# Fitting a nanobody to a Chloroflexota nucleotidyltransferase

A tryptophan on a helix is the landmark of this site on the target, a nucleotidyltransferase from unclassified Chloroflexota. The binder is a 120-residue nanobody. All structures here are modeled, so every effect on binding is a prediction rather than a measurement.

Target sequence: MKKEKIAESNLSLVQKFKQRLSAITGDVQIILFGSTARGDATEGSDIDICIIVPNLDRNIRDIILEIAWELSFEGGRVIAPVIVERKEIETGLLRFSPFFQTVTKEGIRV

Starting nanobody: QVQLQESGGGLVQAGGSLRLSCAASGSISDFDSVGWYRQAPGKQRELVAHSPIGFPARYADSVKGRFTISRDNAKNTVYLQMNSLKPEDTAVYYCNARRFLRFGPTLRYWGQGTQVTVSS

Numbering is sequential along each chain, not by an antibody scheme. Each mutant is made from, and compared with, the best binder so far, called the reference.

## 1. p.Arg108Tyr

Problem: After p.Arg108Tyr, how well does the nanobody bind?

Solution: Probably far less well. Arg108, in the binder's CDR3 loop, forms salt bridges with target Asp46 and Asp48. Tyrosine has no positive charge to offer them, which may explain why the mutant cannot be placed reliably.

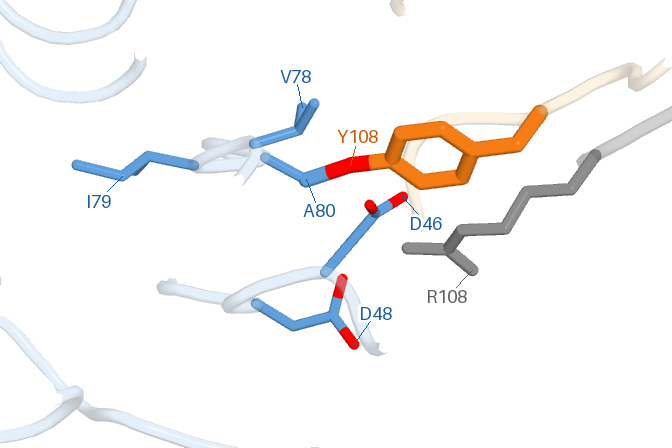
The p.Arg108Tyr site, with the old side chain gray, the new one orange and target residues, including Asp46 and Asp48, blue. These views use one predicted model apiece and draw its polar contacts as dashes; some don't hold up in repeat predictions, and the text doesn't count them.

## 2. p.Phe103Asn

Problem: True or false: p.Phe103Asn would outperform the reference.

Solution: True, as modeled, and it becomes the reference. CDR3 Phe103 rests against target Leu94. Asparagine keeps that contact, pairs backbones with target Ile83 and hydrogen-bonds to the backbone of Glu85. These bonds apparently outweigh a lost salt bridge between binder Arg102 and target Glu88.

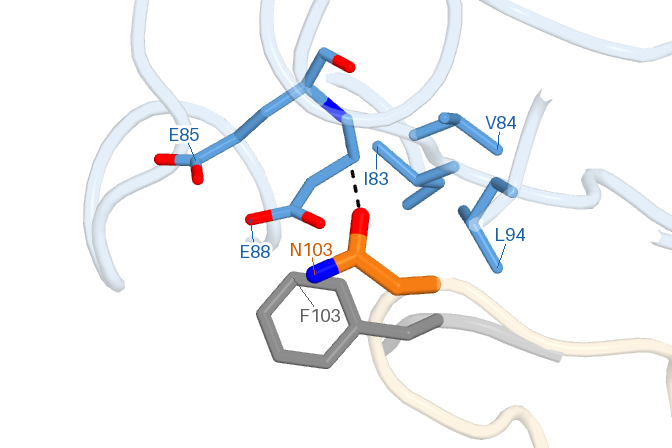
Replacement p.Phe103Asn near target Ile83, Glu85 and Leu94, with the old binder laid onto the new pose.

## 3. p.Pro105Lys

Problem: Is p.Pro105Lys tolerated without loss of affinity?

Solution: No, predicted affinity falls sharply. CDR3 Pro105 lies against target Phe99, whereas lysine yields no dependable complex. A flexible, charged chain may suit neither that aromatic neighbor nor the loop's shape.

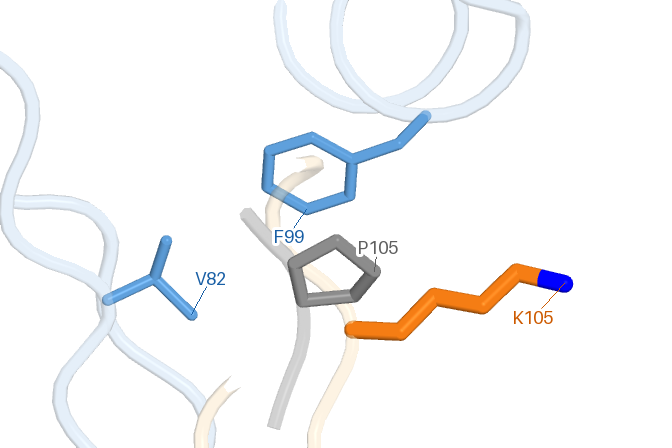
Replacement p.Pro105Lys near target Val82 and Phe99.

## 4. p.Arg102Gly

Problem: Good or bad for binding: p.Arg102Gly?

Solution: Neither, by prediction, so the reference stays. CDR3 Arg102 touches target Leu56 and hydrogen-bonds to its backbone, while glycine only grazes target Val82, Val84 and Phe100. The arginine's contacts seem dispensable.

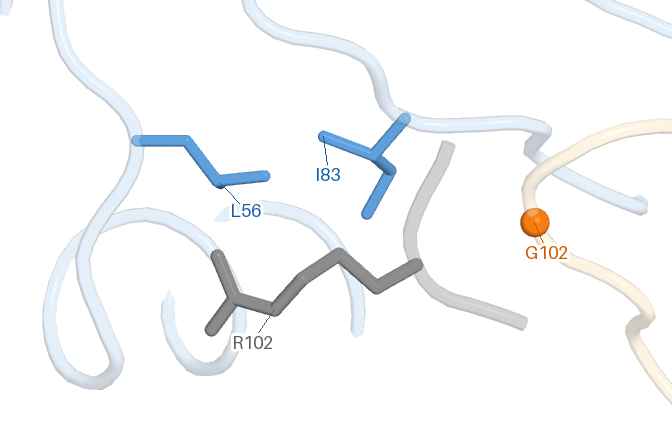
Replacement p.Arg102Gly near target Leu56 and Ile83.

## 5. p.Ser33Asn/p.Arg98Thr

Problem: With p.Ser33Asn/p.Arg98Thr, does the binder hold on any differently?

Solution: Yes, its modeled hold is much weaker. CDR1 position 33 meets target Trp69 either way. In CDR3, threonine gives up Arg98's salt bridge to target Asp46 and its contact with Val78. That is a plausible cause, but neither replacement is tested alone.

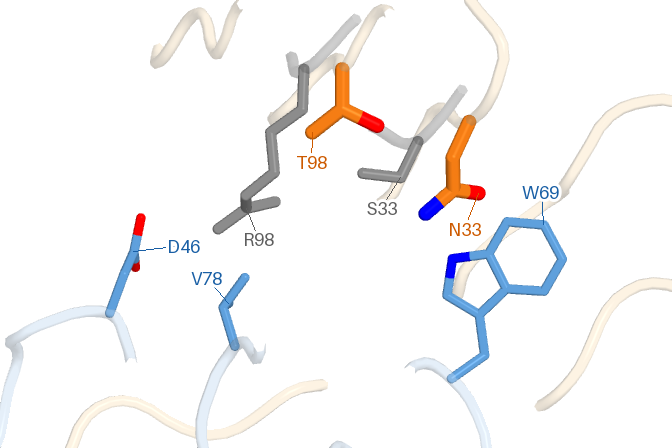
Replacements p.Ser33Asn/p.Arg98Thr near target Asp46, Trp69 and Val78.

## 6. p.Gly104Ile

Problem: How well does the nanobody bind after p.Gly104Ile?

Solution: Probably about as well as before, and the reference stays. CDR3 Gly104 skims target Val82 and Phe100, and isoleucine skims only Val82, so the added bulk appears to find little use.

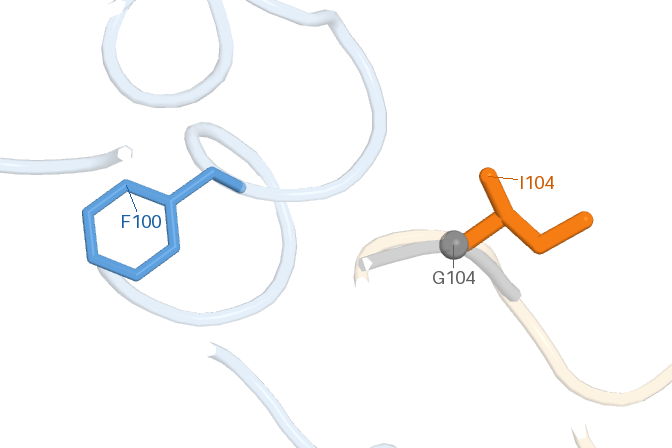
Replacement p.Gly104Ile near target Phe100.

## 7. p.Arg108Gly

Problem: True or false: p.Arg108Gly would outperform the reference.

Solution: False, it is predicted to fall far short. Glycine forfeits the salt bridges to target Asp46 and Asp48 and makes no lasting contact. With both a large and a tiny neutral residue faring poorly, charge is probably what matters here.

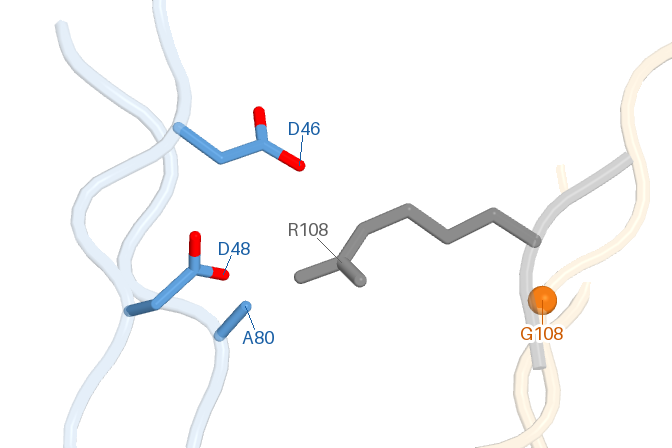
Replacement p.Arg108Gly near target Asp46 and Asp48.

## 8. p.Ser33Tyr

Problem: Is p.Ser33Tyr tolerated without loss of affinity?

Solution: No, computed affinity drops. Both side chains touch target Trp69, but binder Tyr37 and His50 lose contact with target Gly44 and Val78, respectively. The larger ring may shift how the nanobody sits.

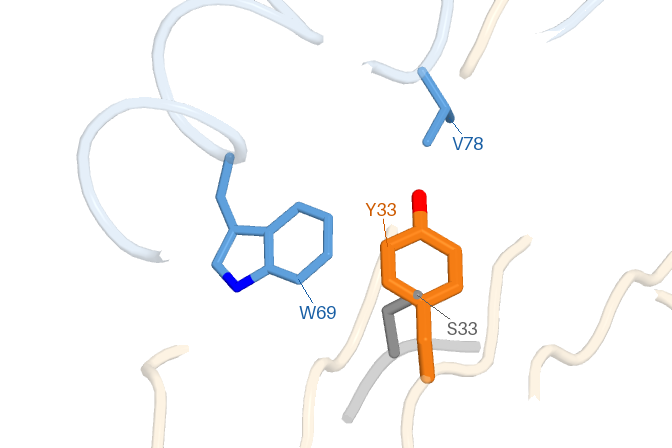
Replacement p.Ser33Tyr near target Trp69 and Val78.

## 9. p.Phe100Tyr/p.Asn103Phe

Problem: Good or bad for binding: p.Phe100Tyr/p.Asn103Phe?

Solution: Very bad, as modeled. At CDR3 position 100, tyrosine keeps target Leu65, Trp69 and Pro81 but loses Ala80. Restoring binder Phe103 removes the hydrogen bonds to target Ile83 and Glu85. Mutant 2 suggests that this reversal is costly, while the tyrosine's share is unknown.

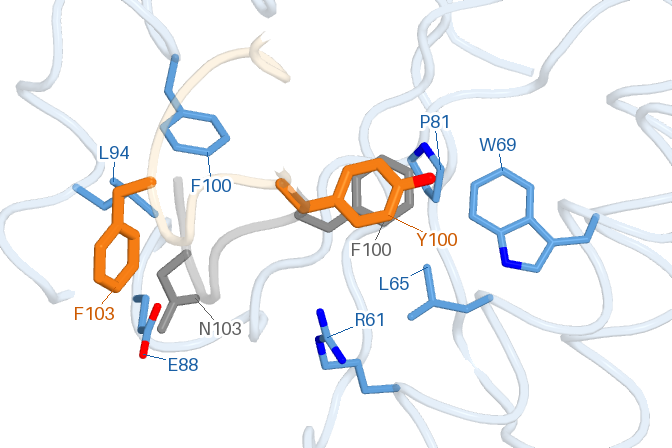
Replacements p.Phe100Tyr/p.Asn103Phe near target Leu65, Trp69, Pro81 and Leu94.

## 10. p.Tyr59Trp

Problem: Does swapping in p.Tyr59Trp change the binder's hold?

Solution: Yes, it is expected to weaken. Either ring at this CDR2 position merely brushes target Phe73. Binder Arg102 regains its salt bridge to target Glu88, and binder Tyr37 leaves target Gly44. These contacts do not clearly explain the loss.

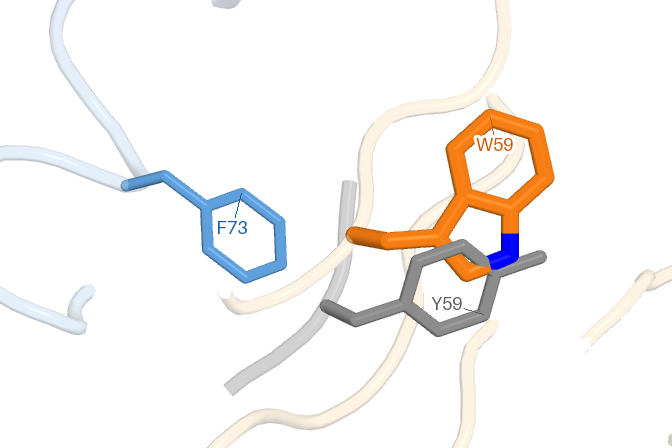
Replacement p.Tyr59Trp near target Phe73.

## 11. p.Pro52Leu/p.Thr106Ile

Problem: After p.Pro52Leu/p.Thr106Ile, how well does the nanobody bind?

Solution: Probably better, and both replacements enter the reference. CDR2 Leu52 keeps proline's contact with target Trp69 and adds Leu65. CDR3 Ile106 settles against target Ala80, Pro81 and Val82, where threonine hardly reaches. Binder Pro56 also gains packing and a backbone hydrogen bond with target Trp69, while binder His50 and Phe100 leave that ring. Fuller nonpolar packing may explain the gain, though neither replacement can be credited alone.

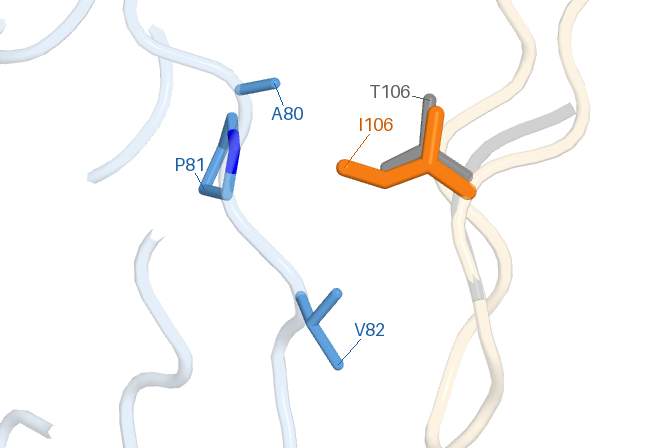
Replacement p.Thr106Ile near target Ala80, Pro81 and Val82.

## 12. p.Asn103His

Problem: True or false: p.Asn103His would outperform the reference.

Solution: False, predicted binding is far weaker. Histidine touches target Leu94 but lacks asparagine's hydrogen bonds to target Ile83 and Glu85. Like phenylalanine, it may be too bulky to let the backbones pair.

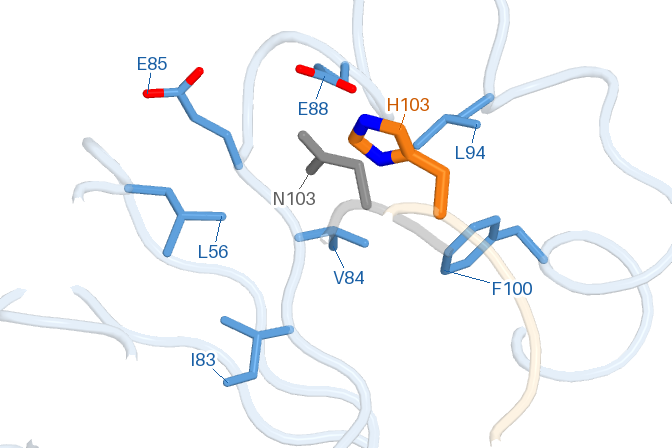
Replacement p.Asn103His near target Ile83, Glu85 and Leu94.

## 13. p.Asn103Phe/p.Pro105Leu

Problem: Is p.Asn103Phe/p.Pro105Leu tolerated without loss of affinity?

Solution: No, the computed loss is large, and the mutant's placement is uncertain. It removes both the asparagine bonded to target Ile83 and Glu85 and the proline against target Phe99. Either could contribute.

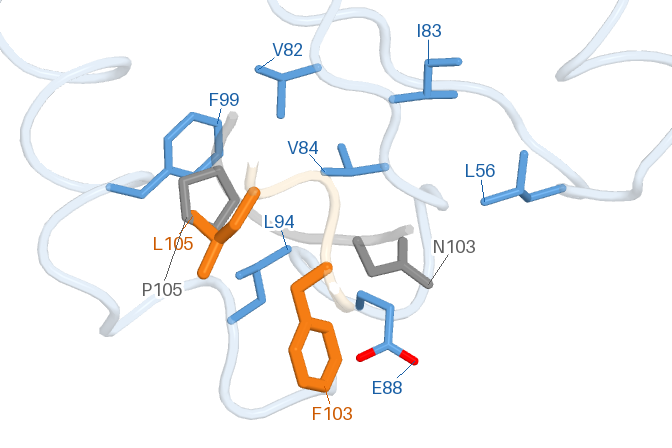
Replacements p.Asn103Phe/p.Pro105Leu near target Ile83, Leu94 and Phe99.

## 14. p.Phe55Arg

Problem: Good or bad for binding: p.Phe55Arg?

Solution: Bad, by prediction. CDR2 Phe55 covers target Leu65, Glu66 and Trp69. Arginine keeps the latter two and adds a salt bridge to Glu66, but loses Leu65. Nonpolar coverage seems worth more here than a charge pair.

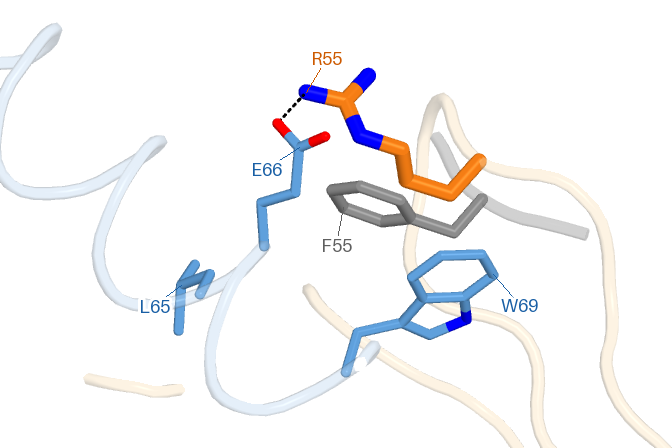
Replacement p.Phe55Arg near target Leu65, Glu66 and Trp69.

## 15. p.Phe55Glu

Problem: With p.Phe55Glu, does the binder hold on any differently?

Solution: Yes, its predicted hold is far weaker, and no convincing complex emerges. Glutamate removes the ring from the same helical patch and may also repel target Glu66.

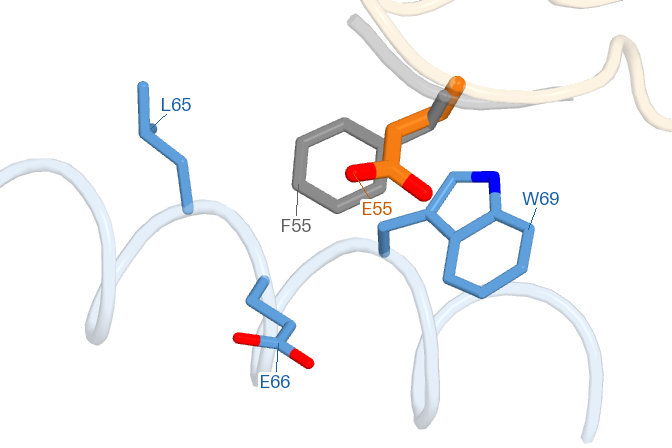
Mutant p.Phe55Glu laid onto the reference pose, near target Leu65, Glu66 and Trp69.

## 16. p.Arg58Trp

Problem: How well does the nanobody bind after p.Arg58Trp?

Solution: Probably better, and this mutant becomes the reference. CDR2 Arg58 lies against target Trp69 and Phe73, while tryptophan covers Phe73 and Gly76. Its broad ring may fit there well enough to offset lost framework contacts with target Glu43, Gly44 and Phe73.

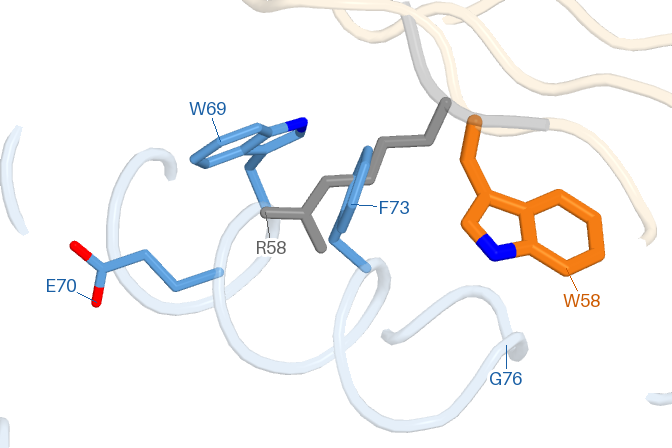
Replacement p.Arg58Trp near target Trp69, Phe73 and Gly76.

## 17. p.Leu52Val

Problem: True or false: p.Leu52Val would outperform the reference.

Solution: False, the two are predicted to roughly tie, so leucine stays. In this background both touch only target Trp69, for which the smaller nonpolar side chain seems sufficient.

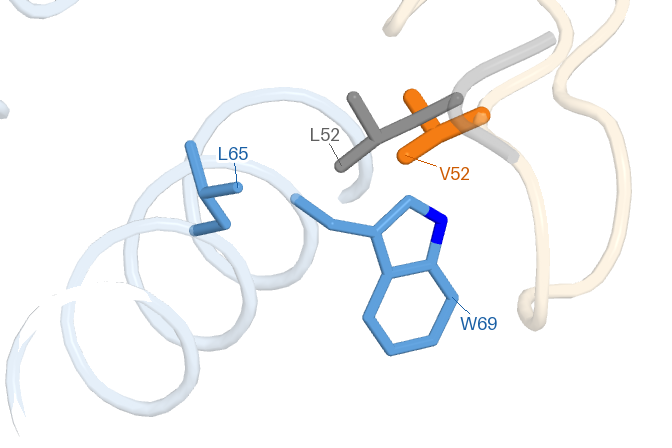
Replacement p.Leu52Val near target Leu65 and Trp69.

## 18. p.Pro105Trp

Problem: Is p.Pro105Trp tolerated without loss of affinity?

Solution: No, expected affinity drops steeply. Proline sits against target Phe99, but tryptophan gives no trustworthy binding arrangement. Since lysine also fares poorly, proline's compact, rigid shape is probably what counts.

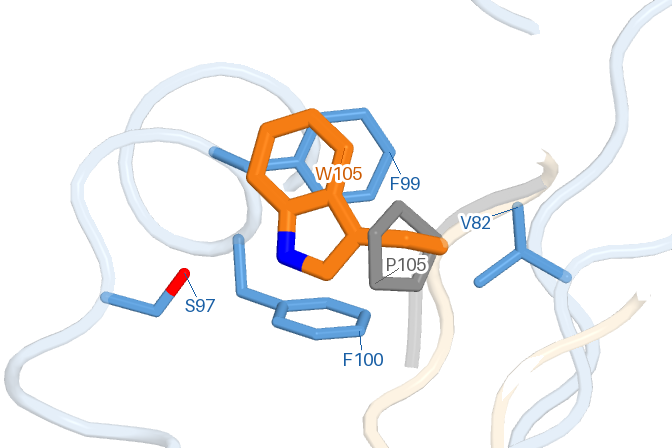
Mutant p.Pro105Trp laid onto the reference pose, near target Val82, Phe99 and Phe100.

## What this target wants

The best design is mutant 16, carrying p.Pro52Leu/p.Arg58Trp/p.Phe103Asn/p.Thr106Ile. It is predicted to bind far better than the start, with a confidently modeled interface.

Final sequence: QVQLQESGGGLVQAGGSLRLSCAASGSISDFDSVGWYRQAPGKQRELVAHSLIGFPAWYADSVKGRFTISRDNAKNTVYLQMNSLKPEDTAVYYCNARRFLRNGPILRYWGQGTQVTVSS

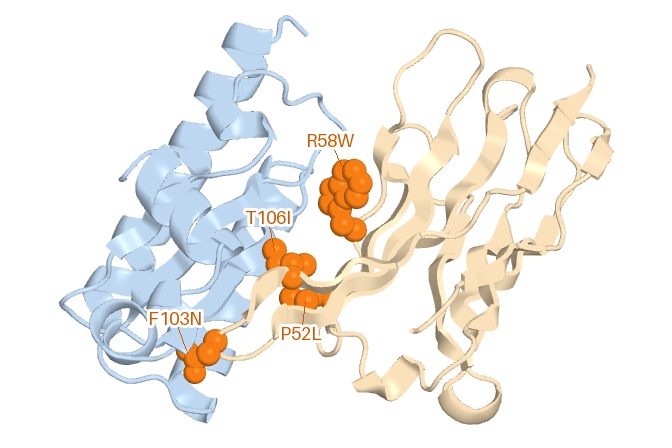
The final complex, with the target pale blue, the binder pale orange and side chains that differ from the start as orange spheres.

In CDR3, the predictions favor Arg108 facing target Asp46 and Asp48, probably supported by binder Arg98. They also favor a small, polar Asn103 bonded to the target backbone at Ile83 and Glu85, and Pro105 against target Phe99. Binder Phe100 and Ile106 give nonpolar cover to the target strand around Pro81, though neither is tested alone.

In CDR2, they favor nonpolar side chains: leucine or valine at 52 and phenylalanine at 55 against target Trp69, and tryptophan at 58 against target Phe73.

On the binder, they argue against removing the charge at 108, placing a ring at 103, replacing Pro105, putting either charge at 55, or introducing tyrosine at 33 or tryptophan at 59.